A leucine on a loop of the target lay between two helices of the starting binder, touched by side chains from both. The target was a PemK/MazF family toxin of a type II toxin-antitoxin system from Gimesia, and the binder was a 93-residue minibinder. All structures and changes in binding described here came from prediction, and none from measurement.

Target sequence: MTMQRSDVILVEIPFIGAQGSKVRPALVLQNDVLNSQLNETIIAEITSNTRQRSRSNNVLIELTTPAGSASGLLTDSLVRCNRLHTISQSDIQRVIGSLSADLMQQVEQALKNALDM

Starting binder sequence: SKKKEKIEKLEEKLYDMLEDIIVLLHKATKPLSFNDPELKKLVKKASKKDKKKVKKLIKEGYKGGKKMSEKQERKLIKALLKIADEQFEREVQ

Predicted starting complex, target first:
């Protein structure tokens, strides 16, 4: 399966749920040179729980915007930029959409905020 | 505290159930049923009005086959999210 940075994917994420892993939406963060060279990639978790939308480590995706509707998500969601995983590319089940350049700029700022950069 | 920890576990559980349903819709291996355990757990304490709305959305969504349109999926998830939000708010208060 071919995916790239800014794709919204369904991927098996370890240590979610009582059984140790579950399939969840996530955002691909790793740059595409590394995506093409390595068997792994770096993702941020996505959640439908928008209660923490004001935190600087989160990015809100609103389906009422054209950028949000292109994400493939079924509800307003947060990209959780402090919830980072390195996962095997073979654990990616599907690409369901992607984020716009504007949303990816917000993700970049949220990553800097989460990592104190 | 033990109370804050219980609230966080409830929040995680409710939204984890919603996420399971969202993944089932994306995979579309079979039509979602109102009687599916994932759905029953989420709507257990919902009002009769909200349960009826969810049943209607499921029935209407699958009239055309085994996969809902994306618009129908969003309507269903919006109704389920409202249920999850209201259950969380009741338990926190």
């Amino acid at each position: 399966m071919t995916m790239q940075r800014s794709d919204v994917i369904l991927v098996e994420i370890p240590f979610i749920g009582a059984q140790g892993s579950k399939v969840r939406p996530a955002l691909v963060l790793q740059n595409d040179v590394l995506n093409s060279q390595l068997n792994e990639t770096i993702i941020a978790e996505i959640t439908s729980n928008t209660r923490q939308r004001s935190r600087s480590n989160n990015v809100l995706i609103e389906l009422t915007t054209p950028a949000g509707s292109a994400s493939g998500l079924l509800t307003d969601s947060l990209v959780r930029c402090n919830r980072l995983h390195t996962i095997s590319q073979s654990d990616i089940q599907r690409v369901i959409g992607s984020l716009s350049a504007d949303l990816m700029q917000q993700v970049e700022q949220a990553l800097k905020n989460a990592l104190d950069m | 505290s033990k109370k804050k920890e219980k609230i966080e576990k409830l929040e995680e559980k409710l939204y984890d159930m919603l996420e399971d349903i969202i993944v089932l819709l994306h995979k579309a291996t079979k039509p979602l049923s109102f009687n599916d355990p994932e759905l029953k757990k989420l709507v257990k304490k919902a009002s009769k009005k909200d349960k009826k709305k969810v049943k209607k959305l499921i029935k209407e969504g699958y009239k055309g086959g085994k996969k809902m349109s994306e618009k129908q999926e969003r309507k269903l998830i919006k109704a389920l999210l409202k249920i999850a939000d209201e259950q969380f708010e009741r338990e926190v208060q």

That leucine, the target's Leu74, met Ile22, Leu25 and His26 from the binder's first helix and Glu73, Arg74 and Ile77 from its fourth. Elsewhere, acidic binder side chains paired with the target's Lys22, Arg24 and Arg51. Each mutant was made from, and compared with, the best design so far, called the parent.

The replacement K9E left predicted binding essentially unchanged. Position 9 lay in the binder's first helix, and neither lysine nor glutamate made a lasting contact with the target, which probably explains why the charge could be reversed. The starting design remained the parent.

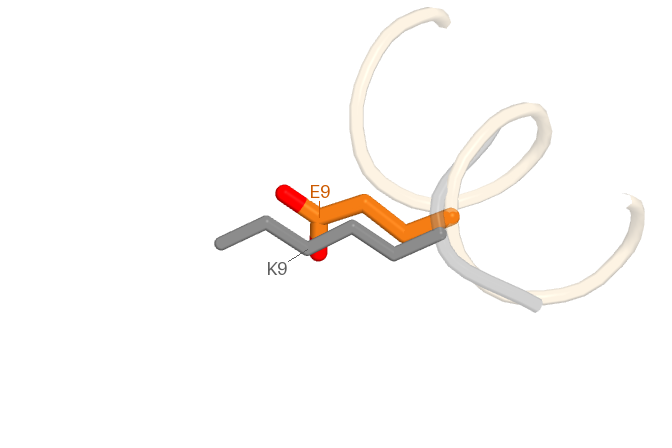
K9E is shown with the old side chain in gray and the new one in orange; target residues, blue in these close-ups, are too distant to be drawn here. Dashes in these pictures mark polar contacts in a single prediction; a bond that most other predictions lack is treated as absent in the text.

With E11D, the modelled interface was about as good as before. The shorter aspartate kept the glutamate's hydrogen bond to the target's Asn49 and added a salt bridge to Arg51, while the binder's Tyr15 came to rest against Ser48. These additions brought no clear advantage, and the replacement was not kept.

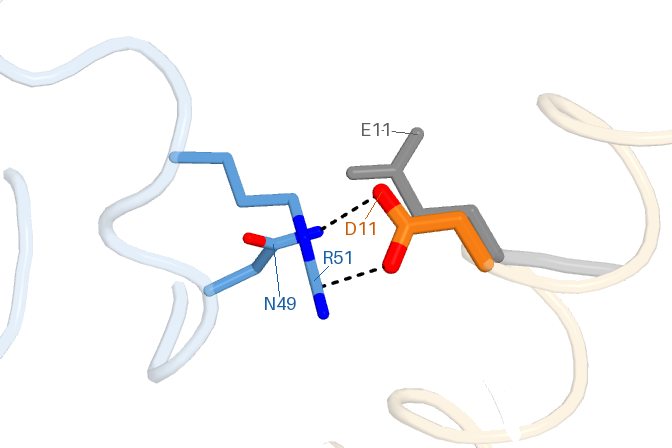
E11D is shown with the target's Asn49 and Arg51.

The mutant D20R/V23P/K27P was predicted to destabilize the complex severely. In the parent, Asp20 formed salt bridges with the target's Lys22 and Arg24, Val23 packed against the target's own Val23, and Lys27 hydrogen-bonded to Gln93. The mutant could not be placed reliably on the target. Arginine would face like charges, and proline, which lacks a backbone amide hydrogen, could disrupt the first helix, but these possible causes were not separated.

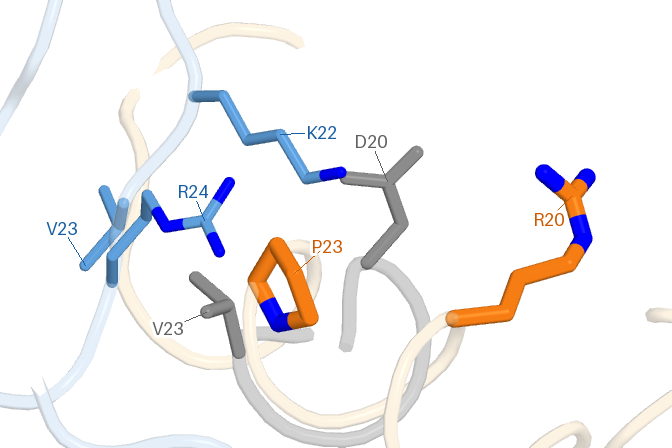
D20R and V23P are shown with the target's Lys22, Val23 and Arg24.

R74V, in the fourth helix, had no appreciable effect on predicted binding. The binder's arginine had lain against the target's Leu63 and Leu74 and donated a hydrogen bond to the backbone of Ser69. Valine lost that bond but still touched both leucines, suggesting that nonpolar contact was the useful part of the arginine's role. The parent was unchanged.

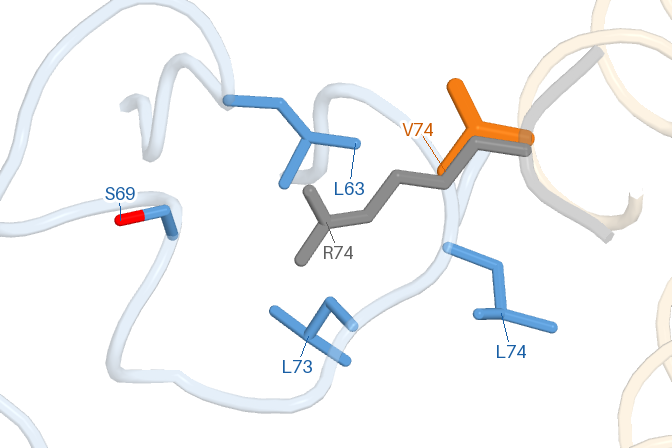
R74V is shown with the target's Leu63, Ser69, Leu73 and Leu74.

The modelled interface deteriorated with K27R/E73D/L81F. Arg27 gave up the lysine's hydrogen bond to the target's Gln93 and only grazed that residue and its neighbours. Asp73 stayed against the target's Leu74, and Phe81 packed against Ser48 and Thr75, which the leucine had hardly reached. The binder's Glu11, Tyr15 and Glu70 also gained packing, but Tyr15 and Glu89 lost their polar links to the target's Arg51. The lost bonds may have outweighed the added packing, although no one replacement could be blamed.

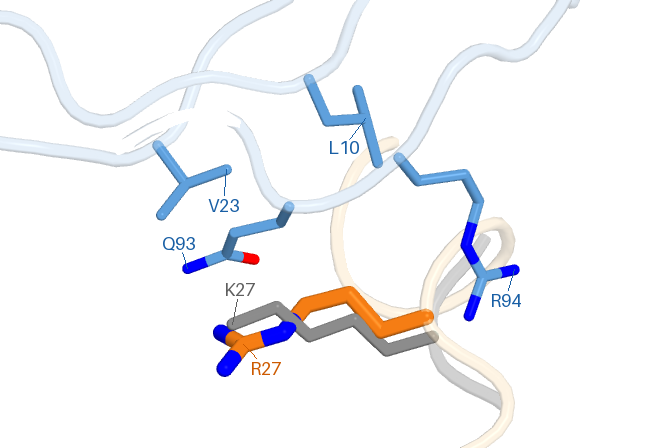
K27R is shown with the target's Leu10, Val23, Gln93 and Arg94.

E19Q/K27A/I77Q was predicted to destabilize the complex greatly. The parent's Glu19 lay against the target's Arg24 and hydrogen-bonded to both the side chain and backbone of Ser48, while Ile77 covered Leu74 and Thr75. The mutant removed a negative charge, deleted the group that bonded to Gln93, and made a hydrophobic contact polar. It yielded no trustworthy bound structure, so the damage could not be traced further.

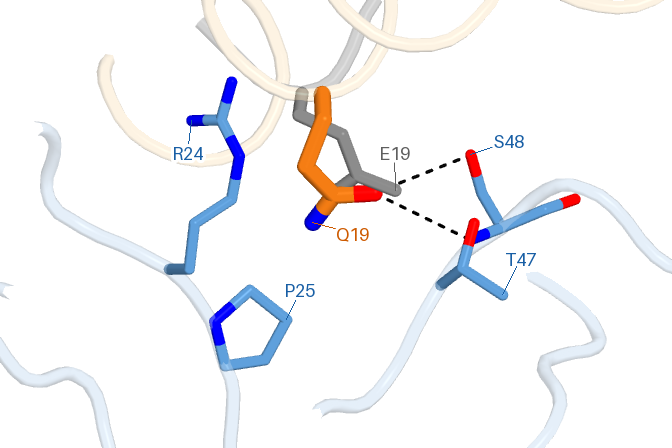
E19Q is shown with the target's Arg24, Pro25, Thr47 and Ser48.

A large deterioration of the modelled interface followed E19D/I22K/F88Y. Asp19 formed a salt bridge with the target's Arg24 but no longer bonded to Ser48. The binder's Lys22 still touched the target's Leu74, and Tyr88 lay against Arg51 as the phenylalanine had. So modest a change in contacts did not explain the size of the loss, though a positive charge at position 22 may have been poorly accommodated.

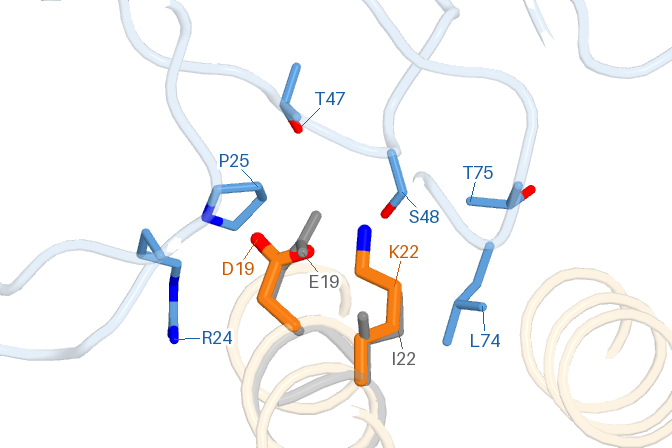
E19D and I22K are shown with target residues including Arg24, Ser48 and Leu74.

The combination D20G/L25K/E73D was predicted to destabilize the complex. Glycine, which also tends to weaken helices, abolished the salt bridges from position 20 to the target's Lys22 and Arg24. Lys25 and Asp73 only brushed the target's Leu74, and the binder's Arg74 lost its packing there too. Both the charge pairing and the cover over the leucine were thus eroded, and either could have contributed.

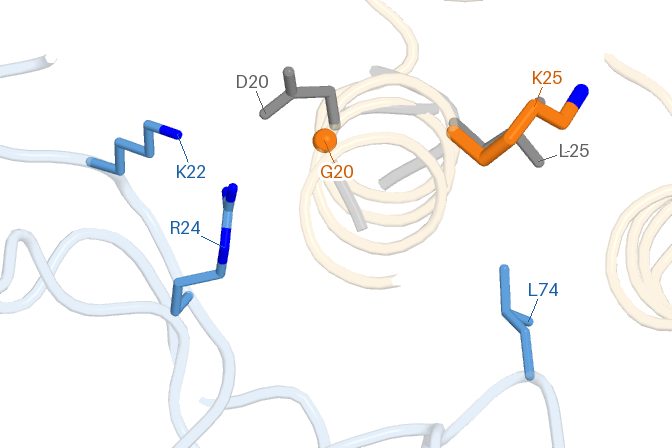
D20G and L25K are shown with the target's Lys22, Arg24 and Leu74.

With V23D alone, the modelled interface deteriorated. The aspartate still touched the target's Val23, but the binder's Lys27, one helical turn away, lost its hydrogen bond to Gln93. A carboxylate pressed against a valine sheds water without gaining a polar partner, which probably made it a poor substitute for a hydrophobic side chain.

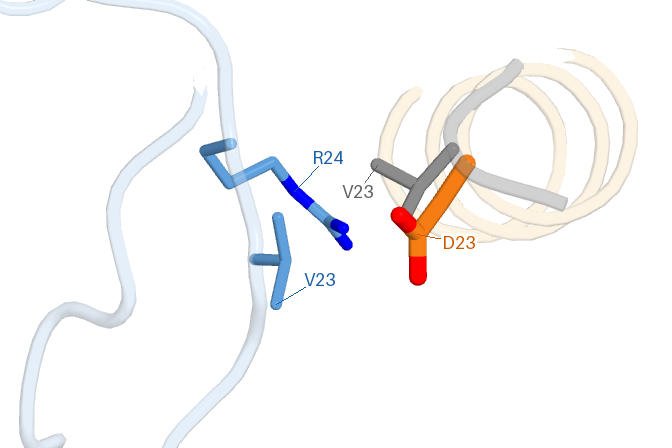
The binder's V23D is shown with the target's Val23 and Arg24.

The charge reversal E19K was predicted to destabilize the complex strongly. The binder adopted a different pose, in which Lys19 lay against the target's Val23 and Gln93 instead of Arg24 and Ser48. Repulsion between the lysine and the target's Arg24 was a plausible reason for leaving the original arrangement.

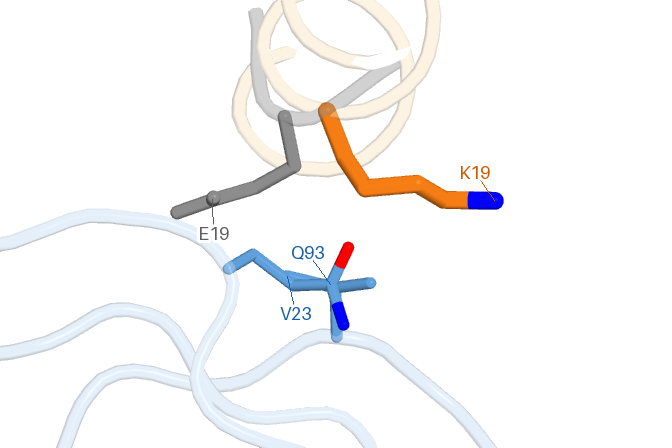
E19K is shown with the target's Val23 and Gln93, with the old binder laid onto the new pose.

D16E/K27E/E89R neither improved nor worsened the modelled interface noticeably. Glu16 kept the salt bridges to the target's Lys22 and Arg24, though it lost the packing on the former and a backbone hydrogen bond to the latter. Glu27 bonded to Gln93 as lysine had, consistent with the ability of an amide to both donate and accept hydrogen bonds. The target's Arg51 lost its bonds to binder positions 15 and 89, while Glu11 and Tyr15 gained packing. Unless these effects cancelled, the salt bridge from position 89 mattered little. The mutant was not carried forward.

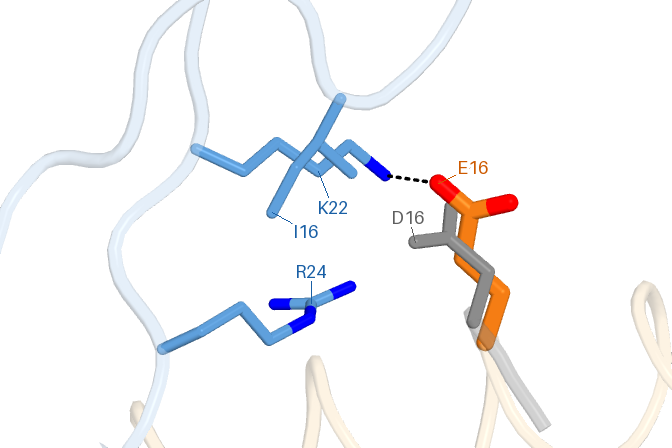
D16E is shown with the target's Ile16, Lys22 and Arg24.

For L18K/R74V/F88D, the prediction was a severe destabilization of the complex, and no dependable pose emerged. Since R74V had been tolerated alone, suspicion fell on the other replacements. The binder's Leu18 had scarcely touched the target's Ser48, and Phe88 had packed against Arg51. Charges at these hydrophobic positions might have disturbed the packing of the binder's own helices as well as the interface.

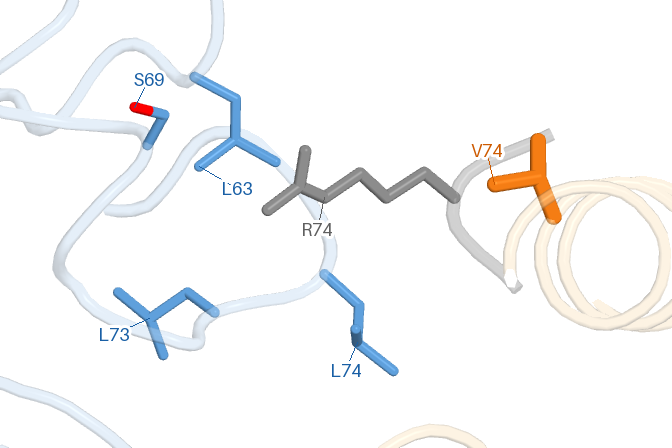
R74V is shown with the target's Leu63, Ser69, Leu73 and Leu74.

E19A made little difference to predicted binding and was not retained. Alanine still touched the target's Arg24 but could form neither of the glutamate's hydrogen bonds to Ser48. Those bonds therefore appeared dispensable, perhaps because they barely repaid the cost of removing a carboxylate from water. By inference, E19K had suffered from what lysine introduced, and the losses in the mutants containing E19Q or E19D could not simply be assigned to missing Ser48 bonds.

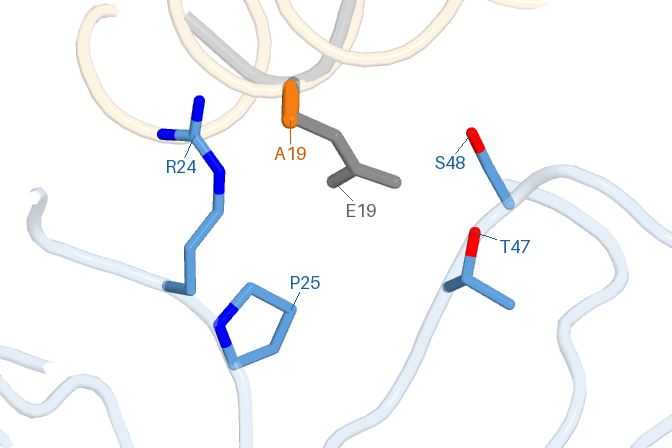
E19A is shown with the target's Arg24, Pro25, Thr47 and Ser48.

The modelled interface held steady with E89D. Although shorter by a methylene group, aspartate preserved the salt bridge from the binder's fourth helix to the target's Arg51, whose long side chain could presumably adjust. The starting design was still the parent.

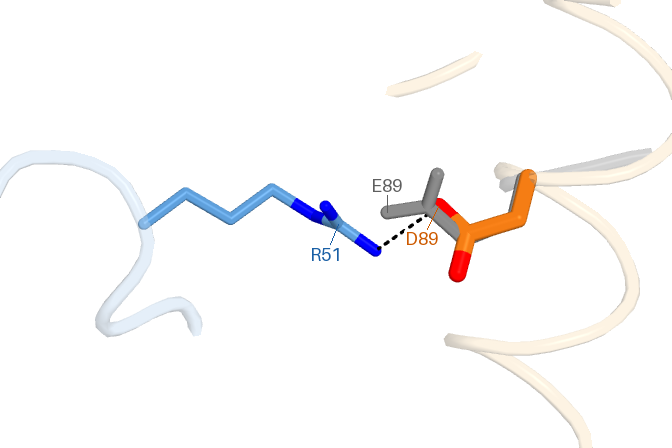
E89D is shown with the target's Arg51.

L81K was predicted to stabilize the complex. Leucine at this position in the fourth helix had made only glancing contact with the target's Ser48 and Thr75. Lysine hydrogen-bonded to Thr75 and to the backbones of Ser48 and Asp76, its long chain apparently delivering an amino group to a cluster of oxygen atoms that leucine could not satisfy. The binder's Tyr15 also gained packing on Ser48, while Glu89 lost its salt bridge to Arg51. This mutant became the parent.

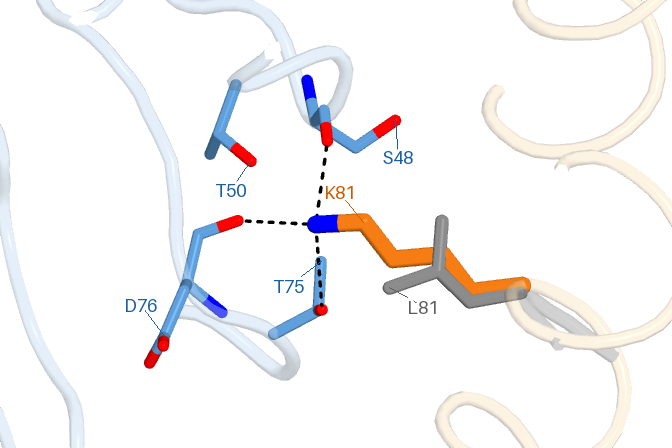
L81K is shown with the target's Ser48, Thr50, Thr75 and Asp76.

With Y15L/V23F/E73Y, the modelled interface deteriorated sharply. The parent's Tyr15 packed against the target's Ser48 and Asn49 and hydrogen-bonded to Arg51, a bond that leucine could not make. The other replacements put bulky rings where smaller side chains had met the target's Val23 and Leu74. Crowding was possible, but the mutant's position on the target was too uncertain to show it.

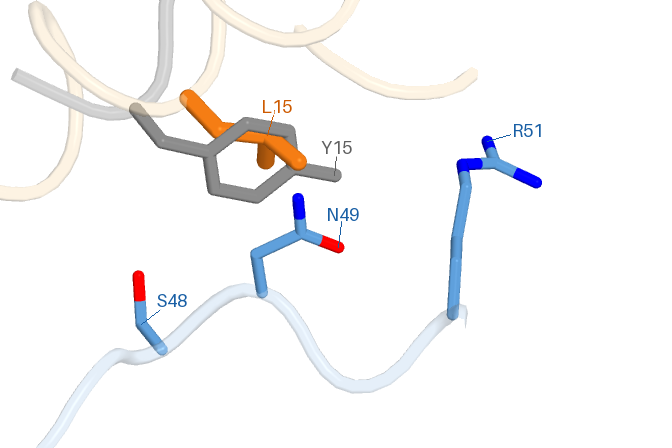
Y15L is shown with the target's Ser48, Asn49 and Arg51.

L25Q/R74L/K81E was predicted to destabilize the complex markedly. The binder's Gln25 and Leu74 both fell almost out of contact with the target's Leu74, and the arginine's bonds to the backbones of Ser69 and Leu73 disappeared. Glu81 still bonded to the target's Thr75 but not to the backbones of Ser48 and Asp76, as expected if those bonds required a donor. The binder's Tyr15 and His26 also lost packing, which the restored salt bridge from Glu89 to Arg51 evidently did not offset. The Lys81 parent was retained.

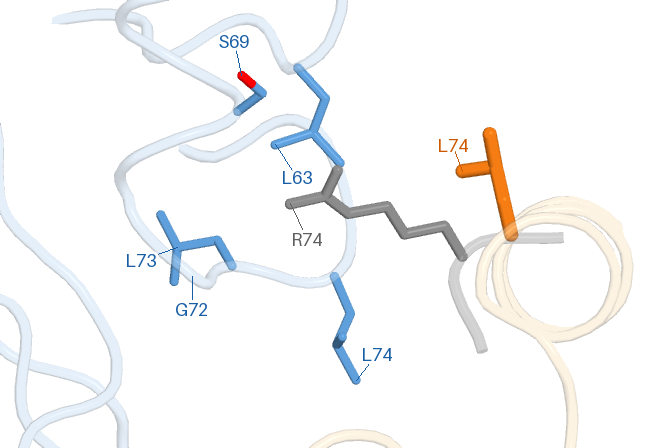
R74L is shown with target residues including Leu63, Ser69, Leu73 and Leu74.

The modelled interface improved with I22E/H26W/F88I. Trp26 kept the histidine's packing against the target's Leu10, Leu74 and Ile96 and its backbone hydrogen bond to Arg94. The larger ring also reached Pro25 and Leu73 and hydrogen-bonded to the backbone of Gly72. Glu22 stayed against the target's Leu74 while bonding to Ser48, and the binder's Glu19 exchanged its bond to the Ser48 side chain for one to Thr47 and a salt bridge to Arg24. Ile88 only skimmed the target's Arg51, against which Glu11 now packed. Fuller occupation of a hydrophobic pocket was an attractive explanation, but none of these replacements was tested alone. The mutant became the parent.

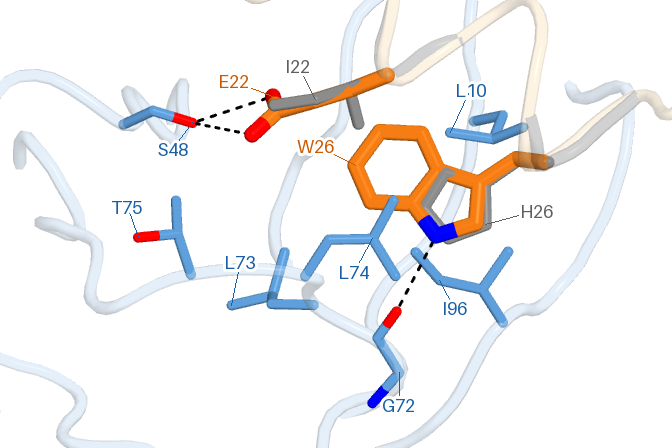
H26W and I22E are shown with target residues including Leu10, Ser48, Gly72, Leu73, Leu74 and Ile96.

The best design thus carried I22E/H26W/L81K/F88I. It was predicted to form a far more stable complex than the starting binder, and its interface was modelled with confidence.

Final binder sequence: SKKKEKIEKLEEKLYDMLEDIEVLLWKATKPLSFNDPELKKLVKKASKKDKKKVKKLIKEGYKGGKKMSEKQERKLIKALKKIADEQIEREVQ

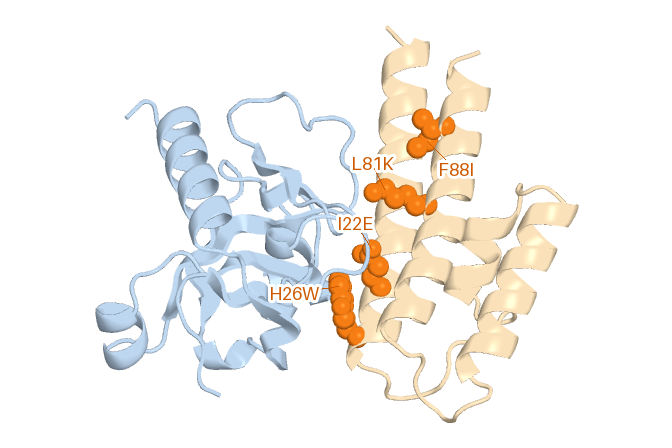
The whole final complex is shown with the target in pale blue, the binder in pale orange and the side chains that differ from the start as orange spheres.

For this target, the predictions favored close cover of its Leu74 by binder positions 22, 25, 26, 73, 74 and 77, and a small hydrophobic residue at position 23 opposite its Val23. The best-isolated gain came from lysine at position 81, a long hydrogen-bond donor for the loops bearing the target's Ser48, Thr75 and Asp76. Tryptophan at position 26, in the pocket around the target's Leu10, Leu73 and Ile96, and glutamate at position 22, beside Ser48, were favored as part of a combination. Acids at positions 16 and 20 matched the target's Lys22 and Arg24, while Glu11, Tyr15 and Asp85 engaged the loop from Ser48 to Arg51. Positions 9 and 89 allowed latitude, as did alanine at 19 and valine at 74.

The predictions argued most directly against a positive charge at position 19 and a negative one at 23. Evidence from combined replacements also discouraged prolines in the first helix, loss of the acid at 20, polar residues at 25 and 77, lysine at 18 or 22, and an acid at 81 or 88.